The chemical problem at this site is that greasy and charged side chains sit side by side. The target, a DUF4160 domain-containing protein from the PVC group of bacteria, presents helix and loop surface where leucines and a methionine lie among glutamates and an arginine. A binder has to cover the former without stranding the latter away from water.

Target sequence: MPKVACFQIPGLTCWFWSNDHEPPHFHVKRDGEWELRVKFLESVDQMFELVWGAEPKAKLLRKITQAVAENRMNLLAEWEANVNQ

Starting nanobody: DVQLVESGGGLVQPGGSLRLSCAASGRSFSASEMGWFRQAPGKAREFVVAISWTGKTNDAVSLEGRFTISRDNAKNTVYLQINSLRPEDTAVYYCASELLEYSPSRGRNVYNIYWGQGTLVTVSS

The two are predicted to dock like this:
């Protein structure tokens, strides 16, 4: 599975699934603690969906939010390349 | 609502330079993030560079700084300066605009990406 290339956040793994479905999103996890789906074209109040685990701390959510805001167009290009249309 | 029209593409020799323009019309140019993408035949569309509404830029690391974006809000226009052109830069170049807009079907604001029709750049001897 391809990792998100346009940014890295220490301690977190960010990746795309191939042949994914809309809306465009990536996944982020902190090993053993939680996993989020991040719908990067949604506004911040709708961006995160907890897949499993405990809800991440607000500080980490703000870091992810900022990385998305700085890289949203690049994230879309990466998502499109990994989904194959 | 938003229309983007690229121009300035053409045939150039390796080592040359080219400046692309993207004229934007419709809502909220000054509030939008603008960017350039490219798509070579048989490949996925690739991010090149973006510029925020405040003028901050973000470029693809693999392109080694050969691509410079600028914007002129008075003219609703974004530019892409491409230097030291290489054959692998041959592609259709697309202007893109990112805008946060209310979606009636979603009942909330979402980011929409608008695309131009593209302008072809061919780098060949």
């Amino acid at each position: 599975m391809p990792k998100v290339a346009c940014f890295q956040i220490p301690g977190l793994t960010c990746w795309f699934w191939s042949n994914d479905h809309e809306p465009p999103h990536f996944h982020v996890k902190r090993d053993g603690e939680w996993e989020l789906r991040v719908k990067f074209l949604e506004s911040v109040d709708q961006m995160f969906e907890l897949v499993w685990g405990a809800e991440p701390k607000a500080k980490l959510l703000r870091k992810i939010t900022q990385a998305v805001a700085e890289n949203r167009m690049n994230l879309l290009a990466e998502w499109e390349a990994n989904v194959n249309q | 609502d938003v229309q983007l029209v690229e121009s300035g593409g053409g045939l150039v020799q390796p080592g040359g330079s080219l400046r692309l323009s993207c004229a934007a019309s419709g809502r909220s140019f000054s509030a939008s993030e603008m960017g350039w993408f490219r798509q070579a035949p048989g490949k996925a569309r690739e991010f090149v560079v973006a510029i925020s509404w405040t003028g901050k830029t973000n470029d693809a690391v693999s392109l080694e700084g050969r691509f410079t974006i600028s914007r002129d809000n008075a003219k609703n226009t974004v530019y892409l300066q491409i230097n030291s052109l290489r054959p692998e830069d041959t592609a259709v170049y697309y202007c893109a605009s990112e805008l946060l807009e209310y979606s009636p079907s979603r009942g909330r604001n979402v980011y929409n990406i608008y695309w131009g029709q593209g302008t072809l750049v061919t780098v060949s001897s």

Numbering runs sequentially along each chain, with no antibody scheme. Every structure and binding outcome here is computed from a model of the complex, and none is measured. Each candidate adds mutations to the template, meaning the best design so far.

## Candidate 1

The thing to know about combining glycine 35 to methionine, glutamate 98 to isoleucine, valine 110 to proline and tyrosine 111 to glutamate is that it greatly weakens the predicted interaction. No reliable pose emerges. In the template's CDR3, Glu98 forms a salt bridge with the target's Arg72, while Tyr111 lies against the target's Leu41, Glu42 and Arg72. Binder residues Gly35 and Val110 only graze the target. The blame can't be assigned to any one mutation.

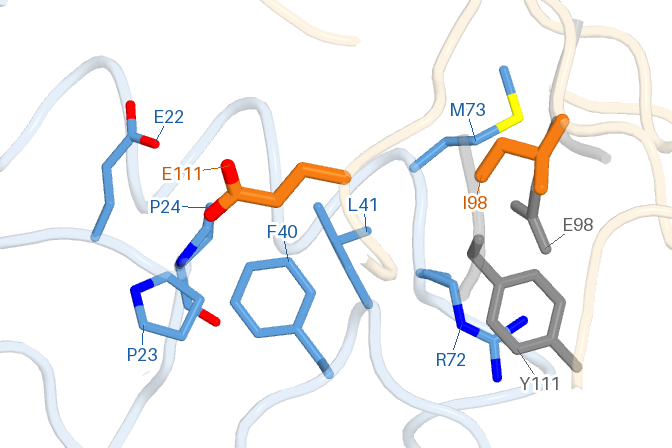
Tyrosine 111 to glutamate and glutamate 98 to isoleucine, overlaid on the template's pose near target Leu41, Arg72 and Met73, with old side chains gray, new ones orange and target residues blue. Here and below, any dashes link polar atoms that lie close in one sampled model; some don't hold up in repeat predictions, and the text doesn't count them.

## Candidate 2

After tyrosine 111 to valine, the modelled binder holds the target more loosely than the template does. Valine keeps the backbone-to-backbone hydrogen bond with the target's Leu41 and still touches Leu41 and Arg72, but loses contact with Glu42. The binder's Glu98 also comes away from the target's Met73. Valine is probably too short to cover what the ring covers.

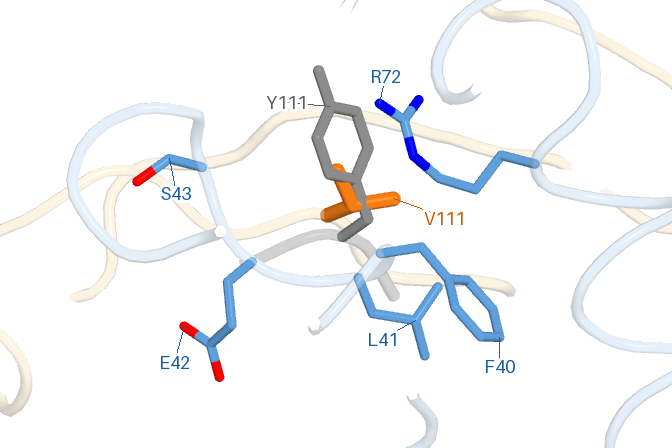
Tyrosine 111 to valine beside target Leu41, Glu42 and Arg72.

## Candidate 3

A note on methionine 34 to leucine with serine 103 to aspartate: predicted affinity stays about where it is. Either side chain at CDR1 position 34 just brushes the target's Met73, and CDR3 position 103 makes no lasting contact before or after.

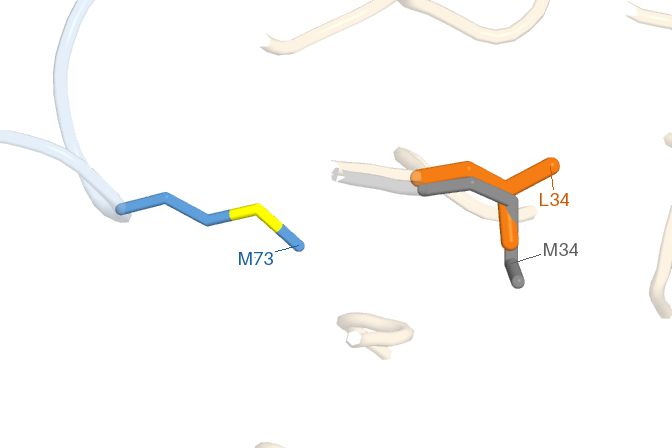
Methionine 34 to leucine near target Met73.

## Candidate 4

With glutamate 98 to lysine and tyrosine 111 to glutamate, the binder is expected to bind far less tightly. The model can't place it convincingly. Lysine would face the target's Arg72 with a like charge, and glutamate would put an acid near the target's Leu41 and Glu42. Either could be responsible.

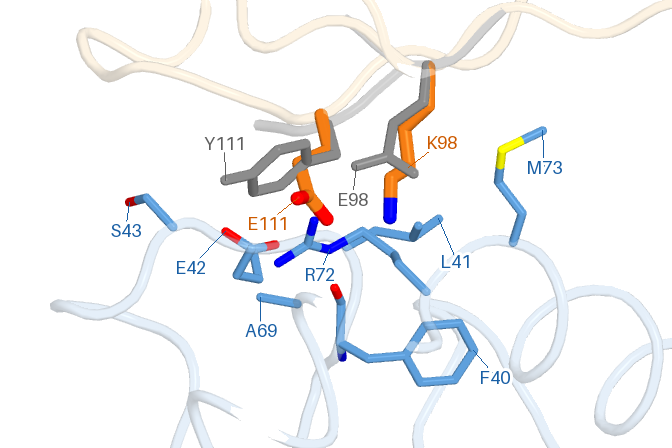
Tyrosine 111 to glutamate and glutamate 98 to lysine, overlaid on the template's pose near target Leu41, Glu42 and Arg72.

## Candidate 5

For the variant carrying alanine 50 to glutamate, asparagine 58 to aspartate, valine 110 to threonine and tyrosine 111 to methionine, the computed interaction suffers badly. There is no dependable pose. In the template's CDR2, Asn58 hydrogen-bonds to the backbone of the target's Glu70, and Ala50 sits at the fringe of the target's Met73. Aspartate lacks asparagine's donor group, but the added charges and the missing ring at 111 are suspects too.

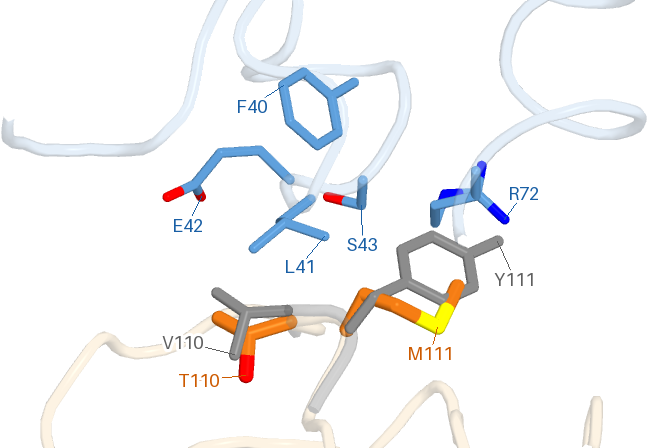
Tyrosine 111 to methionine and valine 110 to threonine beside target Leu41, Glu42 and Arg72.

## Candidate 6

As long as glutamate 33 to arginine is included, the binder is predicted to outbind the template. In CDR1, Glu33 only rests against the target's Met73. Arginine keeps that contact, leans on the target's Glu70 and hydrogen-bonds to its backbone. A long, positive hydrogen-bond donor plausibly suits this acidic neighborhood better than another acid does. This becomes the template.

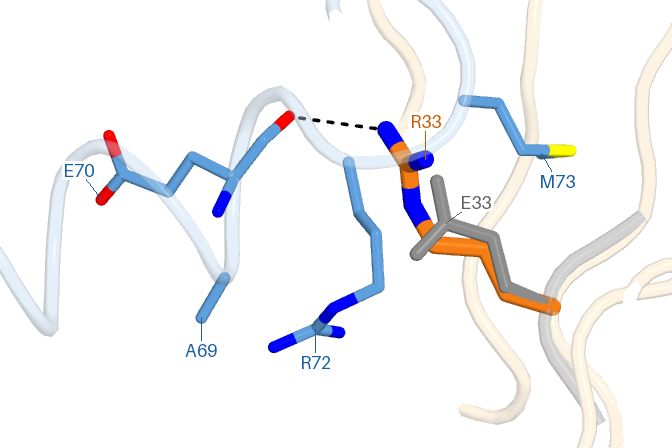
Glutamate 33 to arginine beside target Ala69, Glu70 and Met73.

## Candidate 7

The thing to know about glutamate 98 to serine is that it sharply weakens the modelled interaction. This mutation alone leaves no credible pose. The binder's Glu98 touches the target's Arg72 and Met73 and pairs with the arginine's charge. Serine has neither the reach nor the charge, which suggests that the salt bridge anchors the complex.

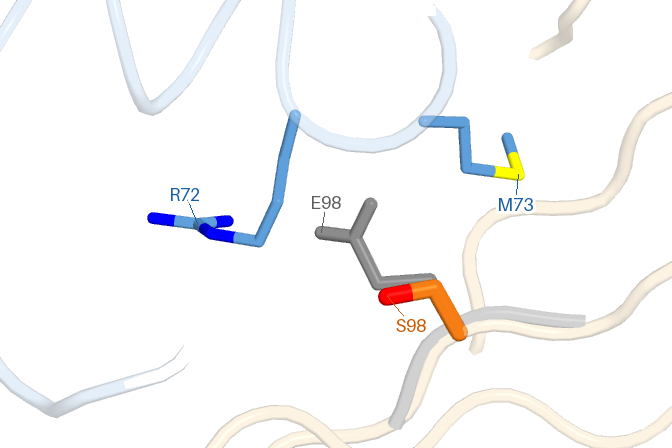
Glutamate 98 to serine, overlaid on the template's pose near target Arg72 and Met73.

## Candidate 8

After alanine 50 to isoleucine and tyrosine 111 to aspartate, the predicted hold on the target is much looser than the template's. No pose can be trusted. Isoleucine might crowd the target's Met73, while aspartate trades the ring on the target's Leu41 for a short acid near Glu42. The effects can't be separated.

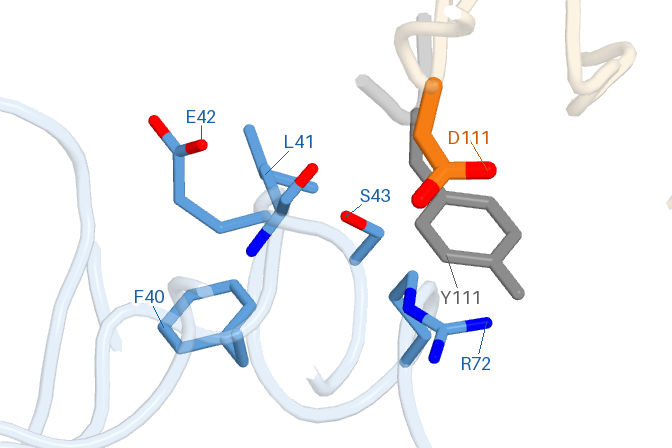
Tyrosine 111 to aspartate, overlaid on the template's pose near target Leu41, Glu42 and Arg72.

## Candidate 9

A note on tyrosine 111 to glutamine: computed affinity drops steeply. The model finds no convincing arrangement, even though glutamine adds no charge and could in principle make the same backbone bond to the target's Leu41. The position seems to need nonpolar surface, which valine partly supplies and an amide supplies poorly.

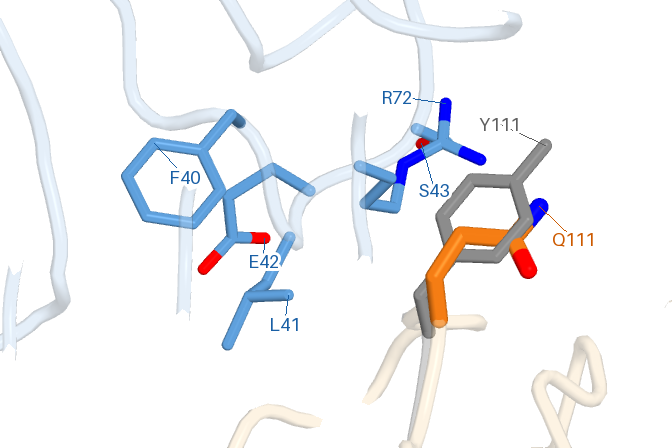
Tyrosine 111 to glutamine beside target Leu41, Glu42 and Arg72.

## Candidate 10

With tyrosine 111 to phenylalanine and isoleucine 113 to phenylalanine, the binder is expected to bind more tightly. Phe111 keeps all of tyrosine's contacts, so the hydroxyl looks dispensable. Further along CDR3, Ile113 touches only the target's Leu76, whereas Phe113 also reaches Leu41, Arg72 and Met73, spanning loop and helix. That coverage is the likely benefit, though neither mutation is tested alone.

Elsewhere, the binder's Arg45 regains a salt bridge with the target's Glu80 that is present in the starting design. Its Arg33 loses the bond to the target's Glu70 backbone, and its Glu98 leaves Met73. Both phenylalanines go into the template.

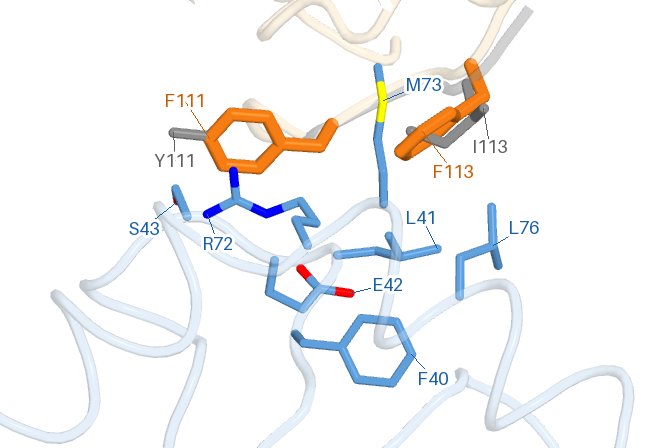
Tyrosine 111 to phenylalanine and isoleucine 113 to phenylalanine among target Leu41, Arg72, Met73 and Leu76.

## Candidate 11

For the variant with asparagine 58 to phenylalanine and alanine 96 to serine, the predicted interaction suffers heavily. No reliable pose remains. Phenylalanine can't donate Asn58's hydrogen bond to the target's Glu70 backbone, and serine puts a hydroxyl where Ala96, in CDR3, skims the target's Met73. Either might matter.

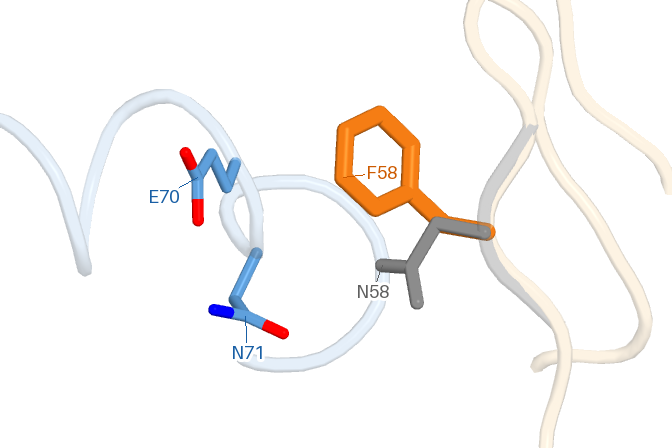
Asparagine 58 to phenylalanine, overlaid on the template's pose near target Glu70 and Asn71.

## Candidate 12

As long as glycine 35 to isoleucine and lysine 56 to asparagine are included, the binder is predicted to fall far behind the template. The model can't settle on a pose. The binder's Gly35 hardly meets the target's Met73 and its Lys56 has no steady partner, so lost contacts explain little. Isoleucine may not fit in a glycine's space, or the positive charge may matter near the target's Glu70.

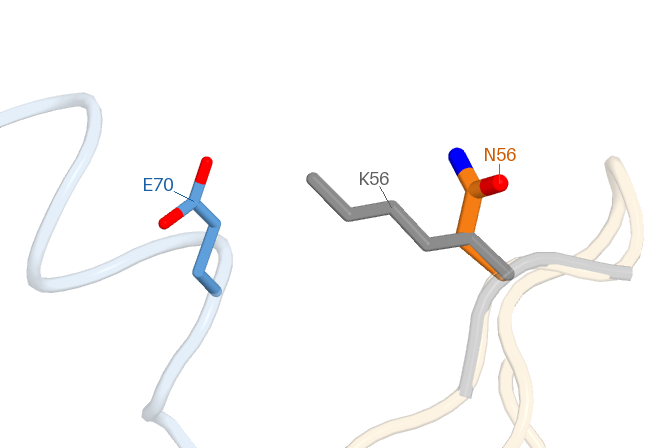
Lysine 56 to asparagine, overlaid on the template's pose near target Glu70.

## Candidate 13

The thing to know about methionine 34 to isoleucine is that it leaves the modelled interaction essentially alone. Contact with the target's Met73 stays marginal, as it does with leucine. The binder's Asn58 loses its bond to the target's Glu70 backbone at no evident cost, so that bond may not be essential.

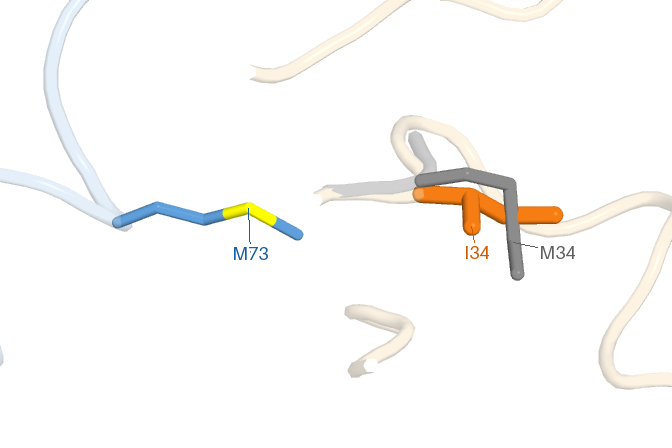
Methionine 34 to isoleucine near target Met73.

## Candidate 14

After glutamate 98 to valine and phenylalanine 111 to tyrosine, the binder is computed to hold on far more loosely than the template. It has no trustworthy pose. Tyrosine sits comfortably at 111 in earlier templates, so suspicion falls on the lost salt bridge to the target's Arg72, consistent with the serine result.

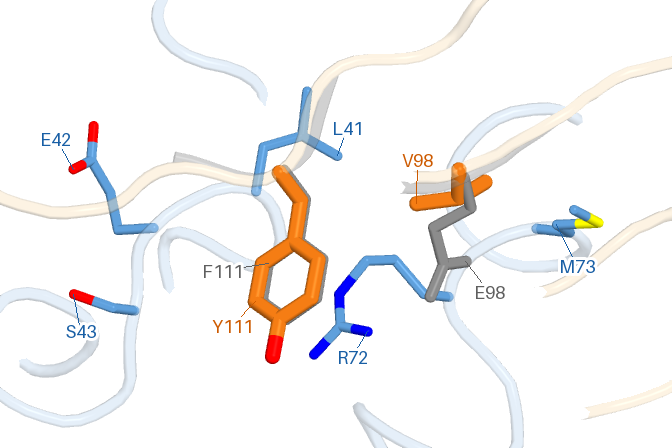
Phenylalanine 111 to tyrosine and glutamate 98 to valine, overlaid on the template's pose near target Leu41, Arg72 and Met73.

## Candidate 15

A note on asparagine 58 to serine with alanine 96 to glycine: predicted affinity falls a long way. The binder still docks, but Ser58 only grazes the target's Glu70 and makes no bond to its backbone. Gly96, like alanine, scarcely meets the target's Met73. Since candidate 13 tolerates losing that bond, the contacts don't fully explain the drop, and glycine's flexibility may contribute.

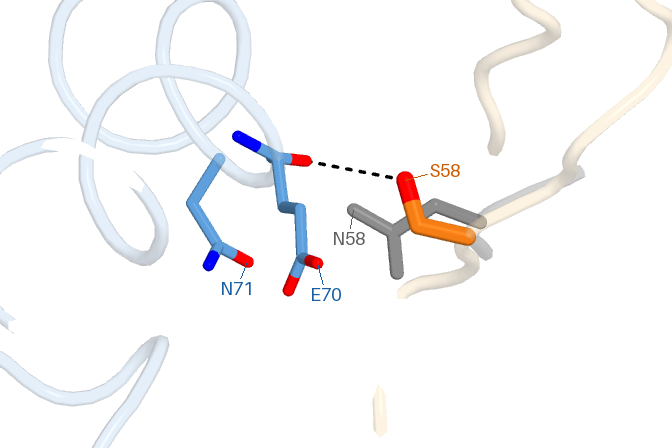
Asparagine 58 to serine beside target Glu70 and Asn71.

## Candidate 16

With alanine 31 to arginine, tryptophan 53 to proline, asparagine 109 to proline and asparagine 112 to isoleucine, the binder is expected to bind more tightly. The contacts don't show why. Binder positions 31, 53 and 112 have no steady partner before or after, and 109 only skirts the target's Glu42 and Ser43. The prolines might stiffen CDR2 and CDR3 in useful shapes, but that is a guess. The whole set enters the template.

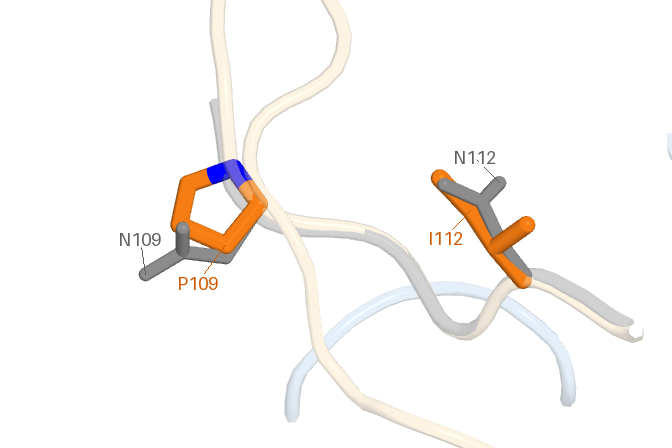
Asparagine 109 to proline and asparagine 112 to isoleucine, with no target residue close enough to draw.

## Candidate 17

For the variant with arginine 33 to valine, methionine 34 to valine, phenylalanine 111 to tryptophan and phenylalanine 113 to methionine, the predicted interaction suffers. Val33 keeps the target's Met73 but lacks Arg33's hydrogen bond, which in this template goes to the target's Ala69 backbone. Trp111 keeps the backbone bond but loses the target's Glu42, and Met113 holds the target's Met73 and Leu76 while giving up Leu41 and Arg72. Position 34 stays marginal. The binder's Glu98 regains Met73, which apparently doesn't offset the combined losses.

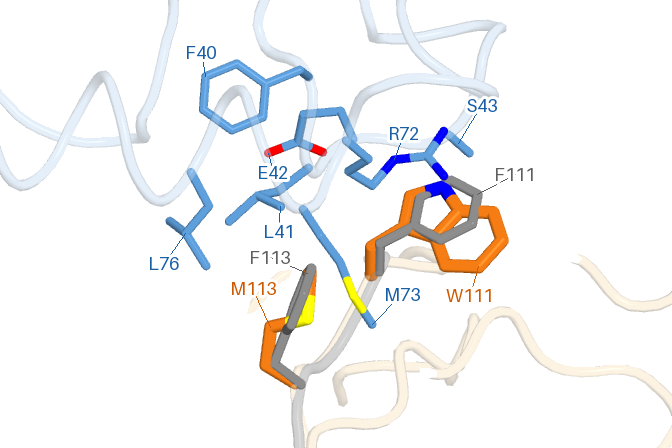
Phenylalanine 111 to tryptophan and phenylalanine 113 to methionine among target Leu41, Glu42, Arg72, Met73 and Leu76.

## What the target wants

The best design is candidate 16, which also carries the mutations from candidates 6 and 10. It has a confidently modelled interface and is predicted to bind far better than the starting nanobody.

Final sequence: DVQLVESGGGLVQPGGSLRLSCAASGRSFSRSRMGWFRQAPGKAREFVVAISPTGKTNDAVSLEGRFTISRDNAKNTVYLQINSLRPEDTAVYYCASELLEYSPSRGRPVFIFYWGQGTLVTVSS

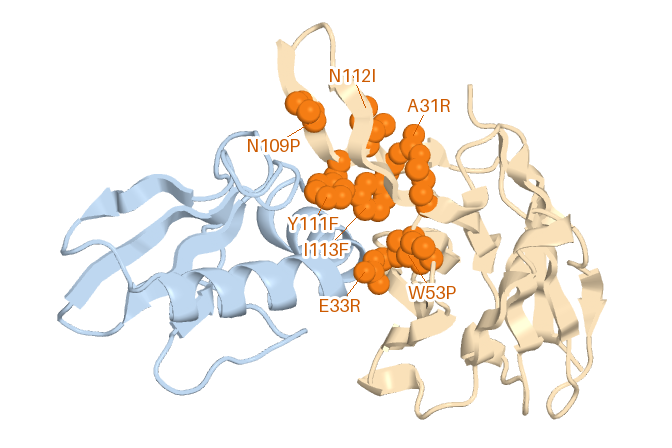
The final complex, with the target pale blue, the binder pale orange and side chains that differ from the start as orange spheres.

The predictions favor a CDR3 built around the target's Arg72 and the nonpolar patch beside it. That means glutamate at 98 for the salt bridge, phenylalanine or tyrosine at 111 over the target's Leu41, and phenylalanine at 113 reaching across to Met73 and Leu76. They also favor hydrogen-bond donors along the helix: arginine at 33 near the target's Ala69 backbone and, less certainly, asparagine at 58, which ends up bonded to the target's Glu70 backbone and Asn71.

Around that core, the binder's Lys56, Arg108 and Arg45 pair with the target's Glu70, Glu42 and Glu80 respectively, and its framework Phe37 and Phe47 cover Met73. Their individual contributions are untested. Binder position 34 accepts leucine or isoleucine with little predicted effect.

The models argue against replacing Glu98 and against small or strongly polar side chains at 111. Bulk at 35 or 50 and changes at 58 or 96 also deserve caution, although these appear only alongside other mutations.